The target is a bacterial thioesterase, possibly a single domain of it.

Target sequence: MIWSPARSYPQTPGDQASGVSSTGVDEEHHLQAGLSAEITLTVAESDTAIALGSGDVPVLATPRLVALCEEATVAAMAGQIPEGSTSVGIRVEIEHMKPSVVGETVVARATLVDVDARRLQFTTTVADANGAAIAVARVWRVVVERDRFLDR

Starting nanobody, numbered sequentially along the chain: QVQLVESGGGLVQAGGSLRLSCAASGSISKPLIMGWYRQAPGKERELVAAIIINGNANYADSVKGRFTISRDNAKNTVYLQMNSLKPEDTAVYYCNFEIVTTPRGQIRFQDYWGKGTPVTVSS

Predicted starting complex, target first:
Amino acid sequence: MIWSPARSYPQTPGDQASGVSSTGVDEEHHLQAGLSAEITLTVAESDTAIALGSGDVPVLATPRLVALCEEATVAAMAGQIPEGSTSVGIRVEIEHMKPSVVGETVVARATLVDVDARRLQFTTTVADANGAAIAVARVWRVVVERDRFLDR
Amino acid sequence: QVQLVESGGGLVQAGGSLRLSCAASGSISKPLIMGWYRQAPGKERELVAAIIINGNANYADSVKGRFTISRDNAKNTVYLQMNSLKPEDTAVYYCNFEIVTTPRGQIRFQDYWGKGTPVTVSS
């Protein structure tokens, strides 16, 4: 899309880089605490507890919130690890604080809060259009080499 | 205009304790996350501790067992109790609040930062 005069060509969300890798490991050179991203979800019928088999009420399912929080952590890492690498989720702790009905919009924000070699910890918060906390989560991911992880 | 104001920093001998606090100077929505970061001279700013609205806390490995973060949701105030201080804890400490606003119905996360409070731990 070519449009603007403005000029600041691509937008760079999460351009705040904090922390500098002193290990000399180039693959994780851009992973620093403070990286963040947001993912929006408008709740569909397919996102409900009924649809996912996690309950019998037509509200946003907790498993779908887990997926949303993980999506936000993946977005926070976008462009920050080498192409031959990926990340995998290994632990999620979530508190689902308020229900959301079909048609409501929620936004998850994930922030990288700890980098320990290949292990990453994120804090994620989910809010609705009234500013209420829908969920809070902690998400752990591990950076792995794609081919080695998928081998066998 | 809202400012975050830290207090409680200063000079202390190794092994000593300090208690930092941080509050907003104006009216704000209840923060979803409150945290403390620090920056030593010549180093990058790093997370020290963060506490989520539900009370869950995260700590940097270097401070676990020595520092305790807490929050008072009624006063929108965050505290950092720093015990067993070491010279390597010397830094400027900054508080940070993550707040959600909904201008025109759009969900927007905003970060507010304090100006920092110096902590010096002498050996």

All structures and binding effects described here were computed, and would need to be confirmed by experiment.

The first candidate, I53L in CDR2, was worth a look because it was predicted to impair binding. The binder's Ile53 had only grazed the target's Met97 and Val136, whereas leucine rested against Met97. These contacts did not explain the loss, and isoleucine stayed.

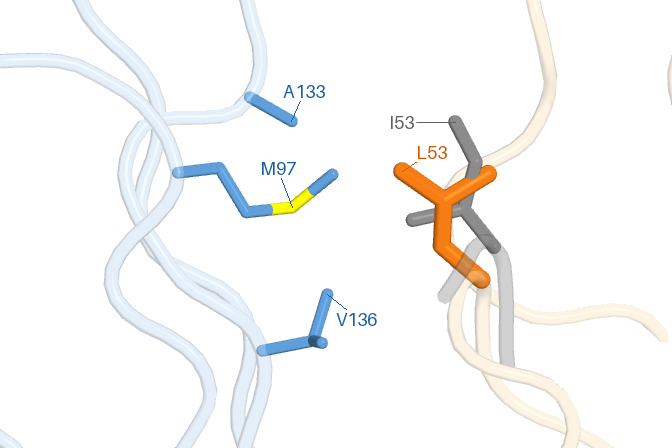
I53L beside the target's Met97, Ala133 and Val136, with the old side chain gray, the new one orange and target residues blue. The close-ups each come from a single predicted structure, whose polar contacts are dashed; the text counts only contacts that most of the models share.

T102Q, in CDR3, gave a binder likely to be looser than the running best. Glutamine kept threonine's contact with Ala129 in a target loop and added a hydrogen bond to its backbone. However, the binder moved, gaining contacts with the target's Gly131 and Ala133 but losing those of its own Leu47 with Val113 and Ile107 with Ala127. That trade may have outweighed the new bond.

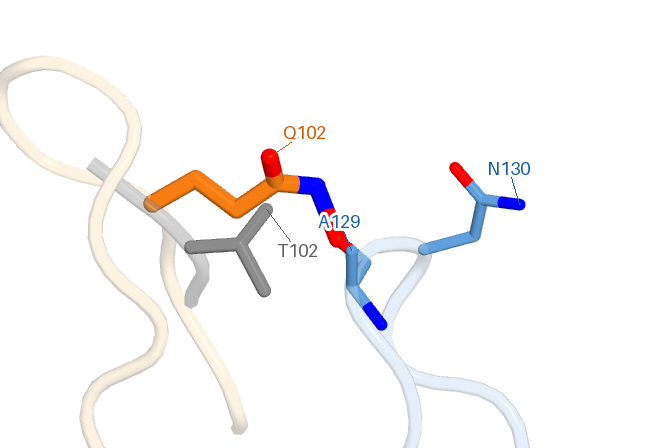
T102Q near the target's Ala129 and Asn130, with the old binder laid onto the new pose.

I107K, also in CDR3, was predicted to be far worse than the running best. The binder's Ile107 had lain across two stretches of the target, Thr105 to Val107 and Ala127 to Ala129, and with lysine the binder could not be placed reliably. A charged side chain probably suited this largely nonpolar patch poorly.

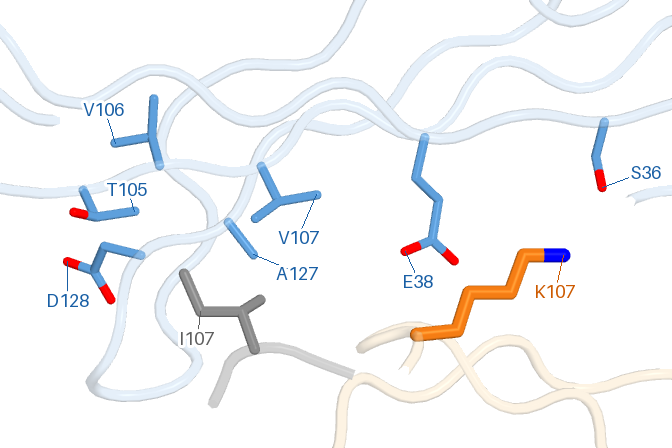
I107K laid onto the earlier pose, near the target's Thr105, Val106, Val107 and Ala127.

Predicted binding with I52L, in CDR2, improved. Both side chains lay against Thr123 and Val136 on the target's strands. With the partners unchanged, leucine's different branching may simply have fitted better. This candidate became the running best.

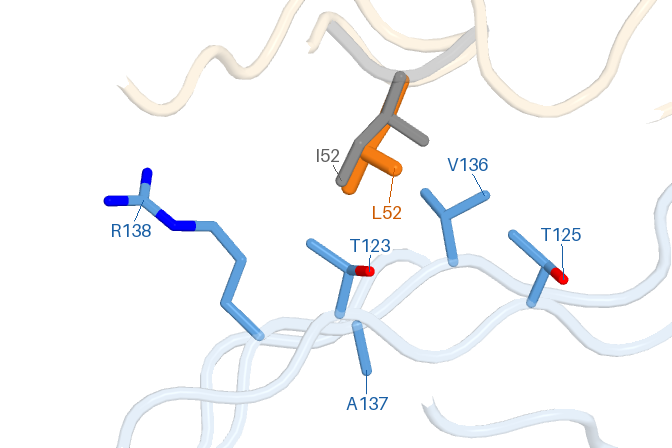
I52L beside the target's Thr123 and Val136.

With N58S, in CDR2, the binder was expected to bind about as tightly. In the running best, Asn58 only brushed the target's Val113, Gln121 and Arg138. Serine hydrogen-bonded to Gln121, but the binder's Asp61 also came near the target's Asp116, and repulsion may have offset the gain. The mutation was not kept.

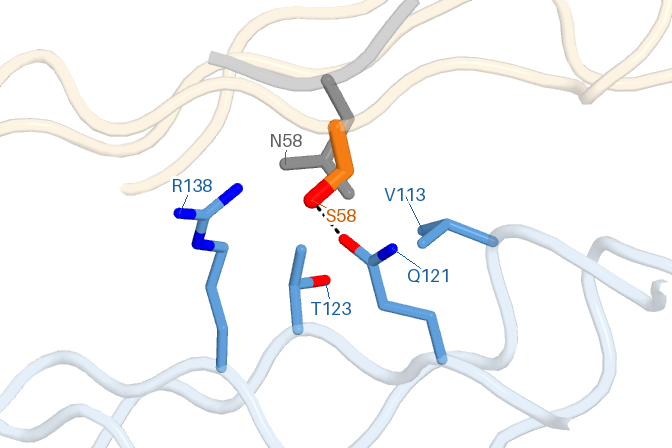
N58S among the target's Val113, Gln121, Thr123 and Arg138.

Pairing I33L in CDR1 with N58S raised the predicted affinity. Leucine leaned on the target's Thr123 where isoleucine had met Thr125, and Ser58 touched Val113 while bonding to Gln121. The binder resettled, with its Glu98 forming a salt bridge to the target's Arg7 and its Trp113 bonding to the backbone of Ser8. Since N58S alone had been neutral, I33L probably made the difference, at least alongside serine. Both were carried forward.

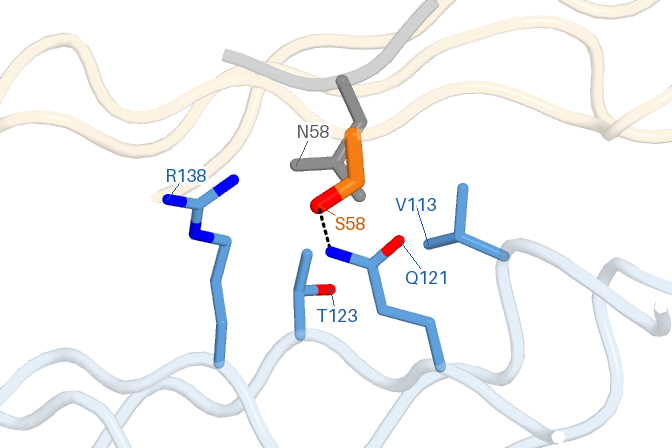
N58S, in the double mutant, near the target's Val113 and Gln121.

S29P in CDR1, with T102R and R104G in CDR3, was worth a look because the trio left predicted binding about where it was. Binder positions 29 and 104 had no lasting target contact before or after, and Arg102 touched the target's Ala129 but not Asn130. A backbone bond gained with the target's Glu38 may have balanced contacts lost elsewhere. None was kept.

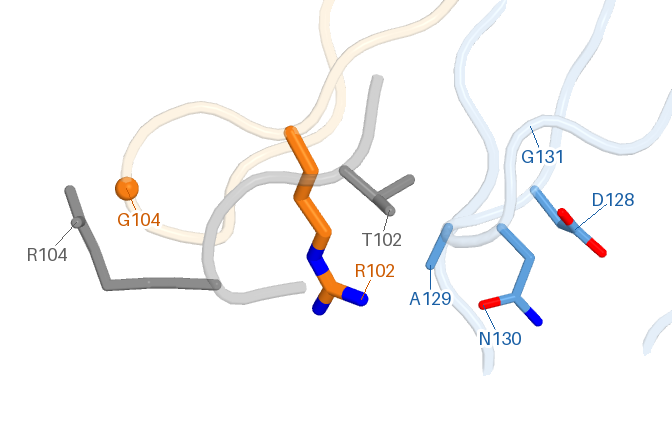
T102R and R104G near the target's Asp128, Ala129, Asn130 and Gly131.

V100A, in CDR3, gave a binder likely to be on par with the running best. Valine had touched the target's Ala127, while the smaller alanine met Gly131. The binder's Thr102 gained a bond to the backbone of Ala129 as its Ile107 lost Ala127, apparently an even exchange. Valine stayed.

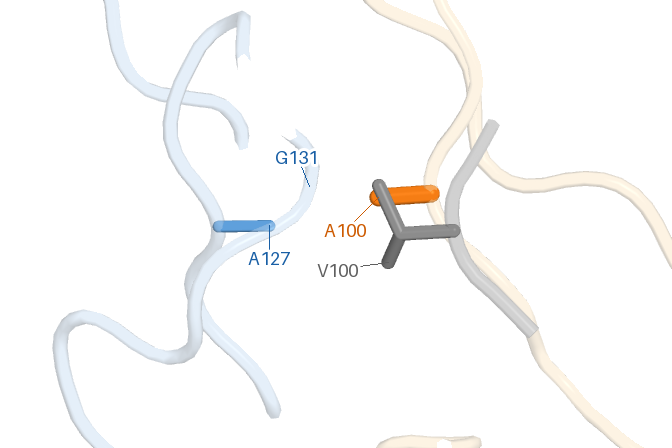
V100A beside the target's Ala127 and Gly131.

L33G in CDR1, with N56R and A57V in CDR2, was predicted to be far worse than the running best. No dependable complex emerged. Glycine removed the side chain that had met the target's Thr123, arginine put a positive charge where asparagine had rested on Arg138, and valine enlarged a residue whose backbone had bonded to Arg138. Any of these could have been responsible.

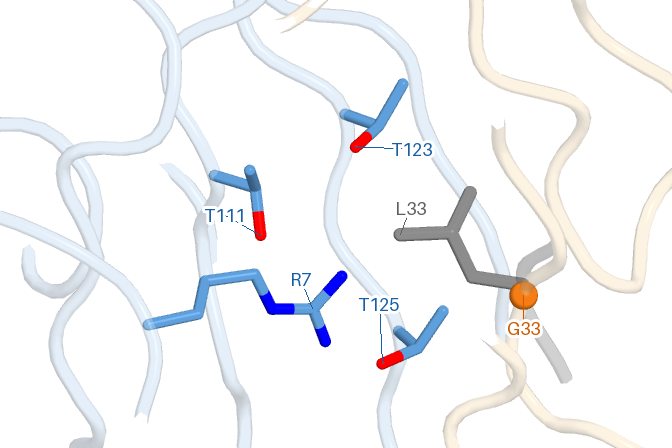
L33G laid onto the earlier pose, near the target's Arg7, Thr111, Thr123 and Thr125.

Predicted binding with K30T, in CDR1, held. Neither lysine nor threonine engaged the target consistently, which probably explained the tolerance, although the binder's Asp111 lost some contact with the target's Arg7. The running best was unchanged.

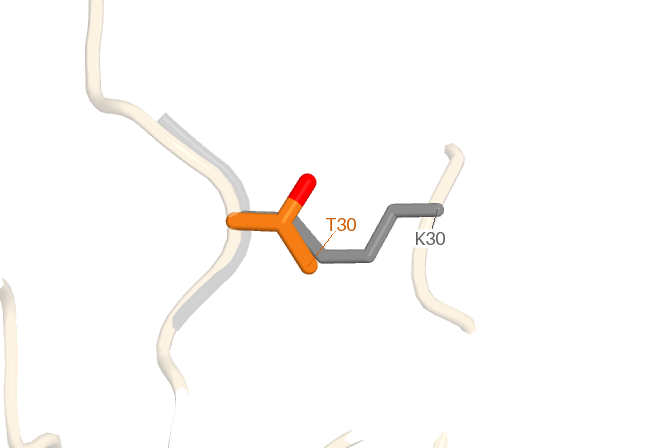
K30T, with no target residue close enough to be drawn.

With I107R, in CDR3, the binder was expected to bind less tightly. Of the broad target patch that isoleucine had covered, arginine reached only Ala129, and the binder's Glu98 lost its salt bridge to the target's Arg7. As with lysine, a long, charged side chain seemed a poor substitute for a compact hydrophobic one.

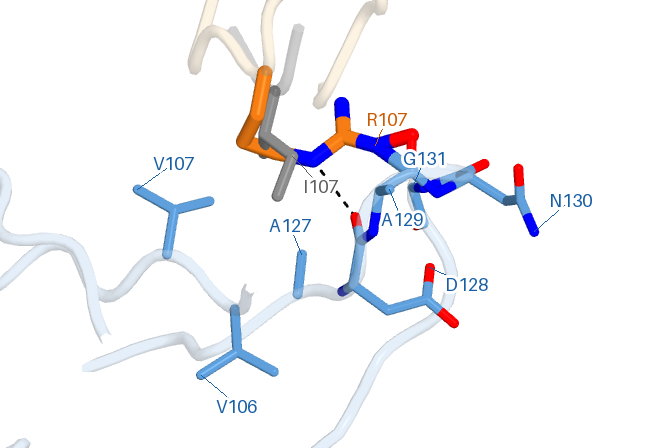
I107R near the target's Val106, Val107, Ala127 and Ala129.

Combining N56L in CDR2 with D111E in CDR3 lowered the predicted affinity. Leucine lay against the target's Arg138, as asparagine had. The binder's Asp111 had formed salt bridges with the target's Arg7 and Arg109, but the longer glutamate kept only Arg109, and other contacts with target residues Arg7 to Tyr9 disappeared. Disruption of that network was a plausible cause, though neither mutation was tried alone.

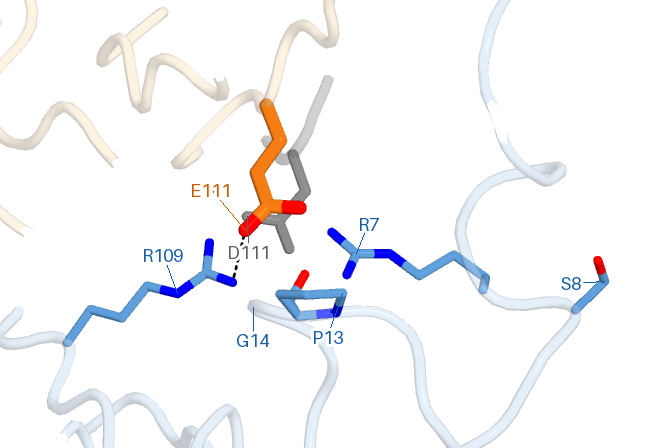
D111E near the target's Arg7, Ser8 and Arg109.

N56I in CDR2, with V100A and T102R in CDR3, was worth a look because the set was predicted to improve binding. Ile56 stayed against the target's Arg138, Ala100 met Gly131 instead of Ala127, and Arg102 hydrogen-bonded to the backbone of Ala129. The binder's framework gained contacts with the target's Gln32 and Gly34, while its Leu33 and Ile107 lost some packing. V100A and T102R had each appeared in neutral candidates, but N56I was never isolated, so the credit belonged to the combination. All three entered the running best.

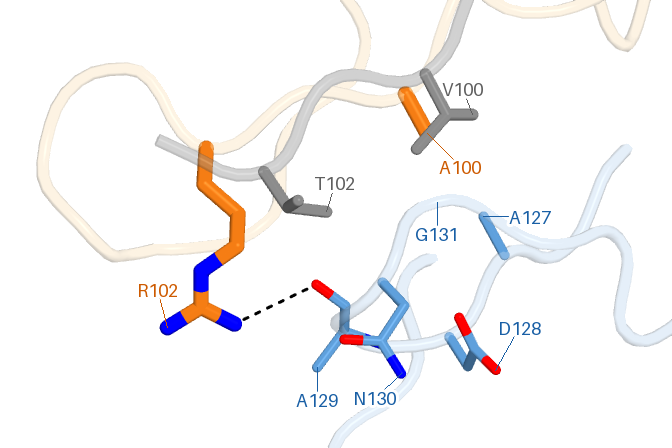
T102R and V100A beside the target's Ala127, Ala129 and Gly131.

L33N in CDR1, with R102Y and I107Q in CDR3, gave a binder likely to be looser than the running best. Asn33 hydrogen-bonded to the target's Thr123, which leucine had only skimmed, and Gln107 bonded to the backbone of Thr105 and Val107. Tyr102 touched Ala129 without arginine's bond, and the binder's Phe109 lost its backbone bond to the target's Arg109. Polar groups must shed water to bind, and the new bonds may not have repaid that cost.

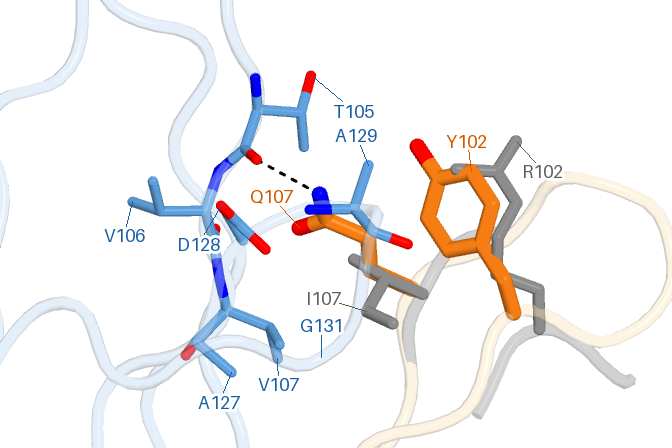
I107Q and R102Y near the target's Thr105, Val107 and Ala129.

L33D in CDR1, L52N in CDR2 and F109T in CDR3 were together predicted to be far worse than the running best. The binding position could no longer be modelled with confidence. Leu33 had made only glancing contacts, but Leu52 had covered the target's Thr123 and Val136, and Phe109 had spanned Glu38, Val107 to Arg109, Thr125 and Ala127. Losing three hydrophobic side chains at once probably undermined the interface, though their shares could not be separated.

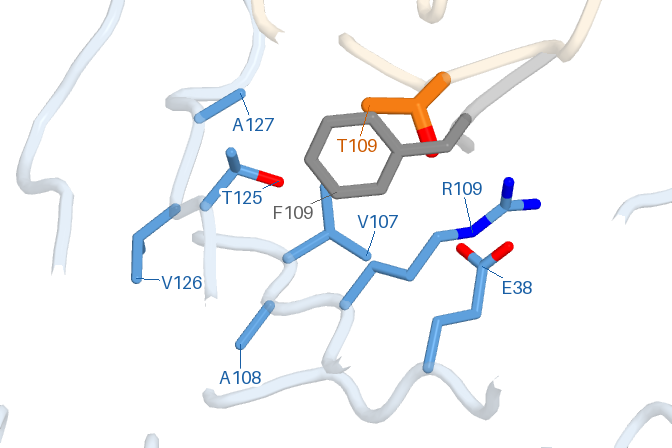
F109T laid onto the earlier pose, near the target's Glu38, Val107, Arg109 and Ala127.

The best design overall carried I33L, I52L, N56I, N58S, V100A and T102R. It was predicted to bind far better than the starting nanobody, through a confidently modelled interface.

Final sequence: QVQLVESGGGLVQAGGSLRLSCAASGSISKPLLMGWYRQAPGKERELVAAILINGIASYADSVKGRFTISRDNAKNTVYLQMNSLKPEDTAVYYCNFEIATRPRGQIRFQDYWGKGTPVTVSS

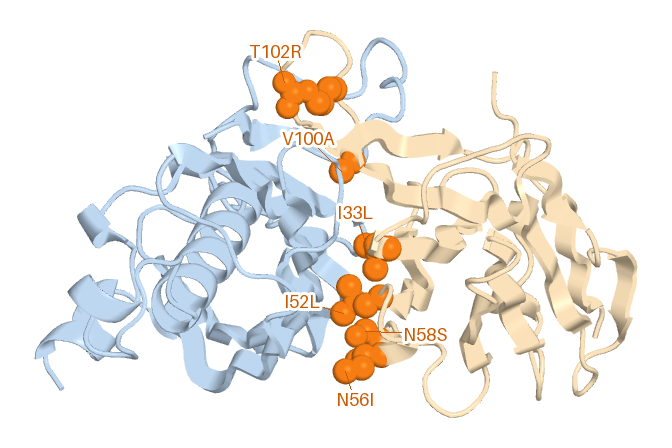
The final complex, with the target pale blue, the binder pale orange and the mutated side chains as orange spheres.

Against this target, the predictions favored hydrophobic side chains on the exposed strands: the binder's Leu52 over Thr123 and Val136, Ile107 against Val107, and Phe109 across Val107, Arg109 and Ala127. Around them, the binder's acidic Glu98 and Asp111 paired with the target's Arg7 and Arg109, and its Asn54 and Ser58 hydrogen-bonded to Glu95 and Gln121. Leu33, Ile56, Ala100 and Arg102 were favored within combinations, while binder positions 29, 30 and 104 appeared tolerant.

The predictions argued against positive charge at binder position 107, leucine at 53 and glutamine at 102. They also disfavored combinations that made the hydrophobic positions polar, lengthened Asp111, or removed the side chain at 33 while enlarging 56 and 57. An extra hydrogen bond alone was no guarantee of tighter predicted binding.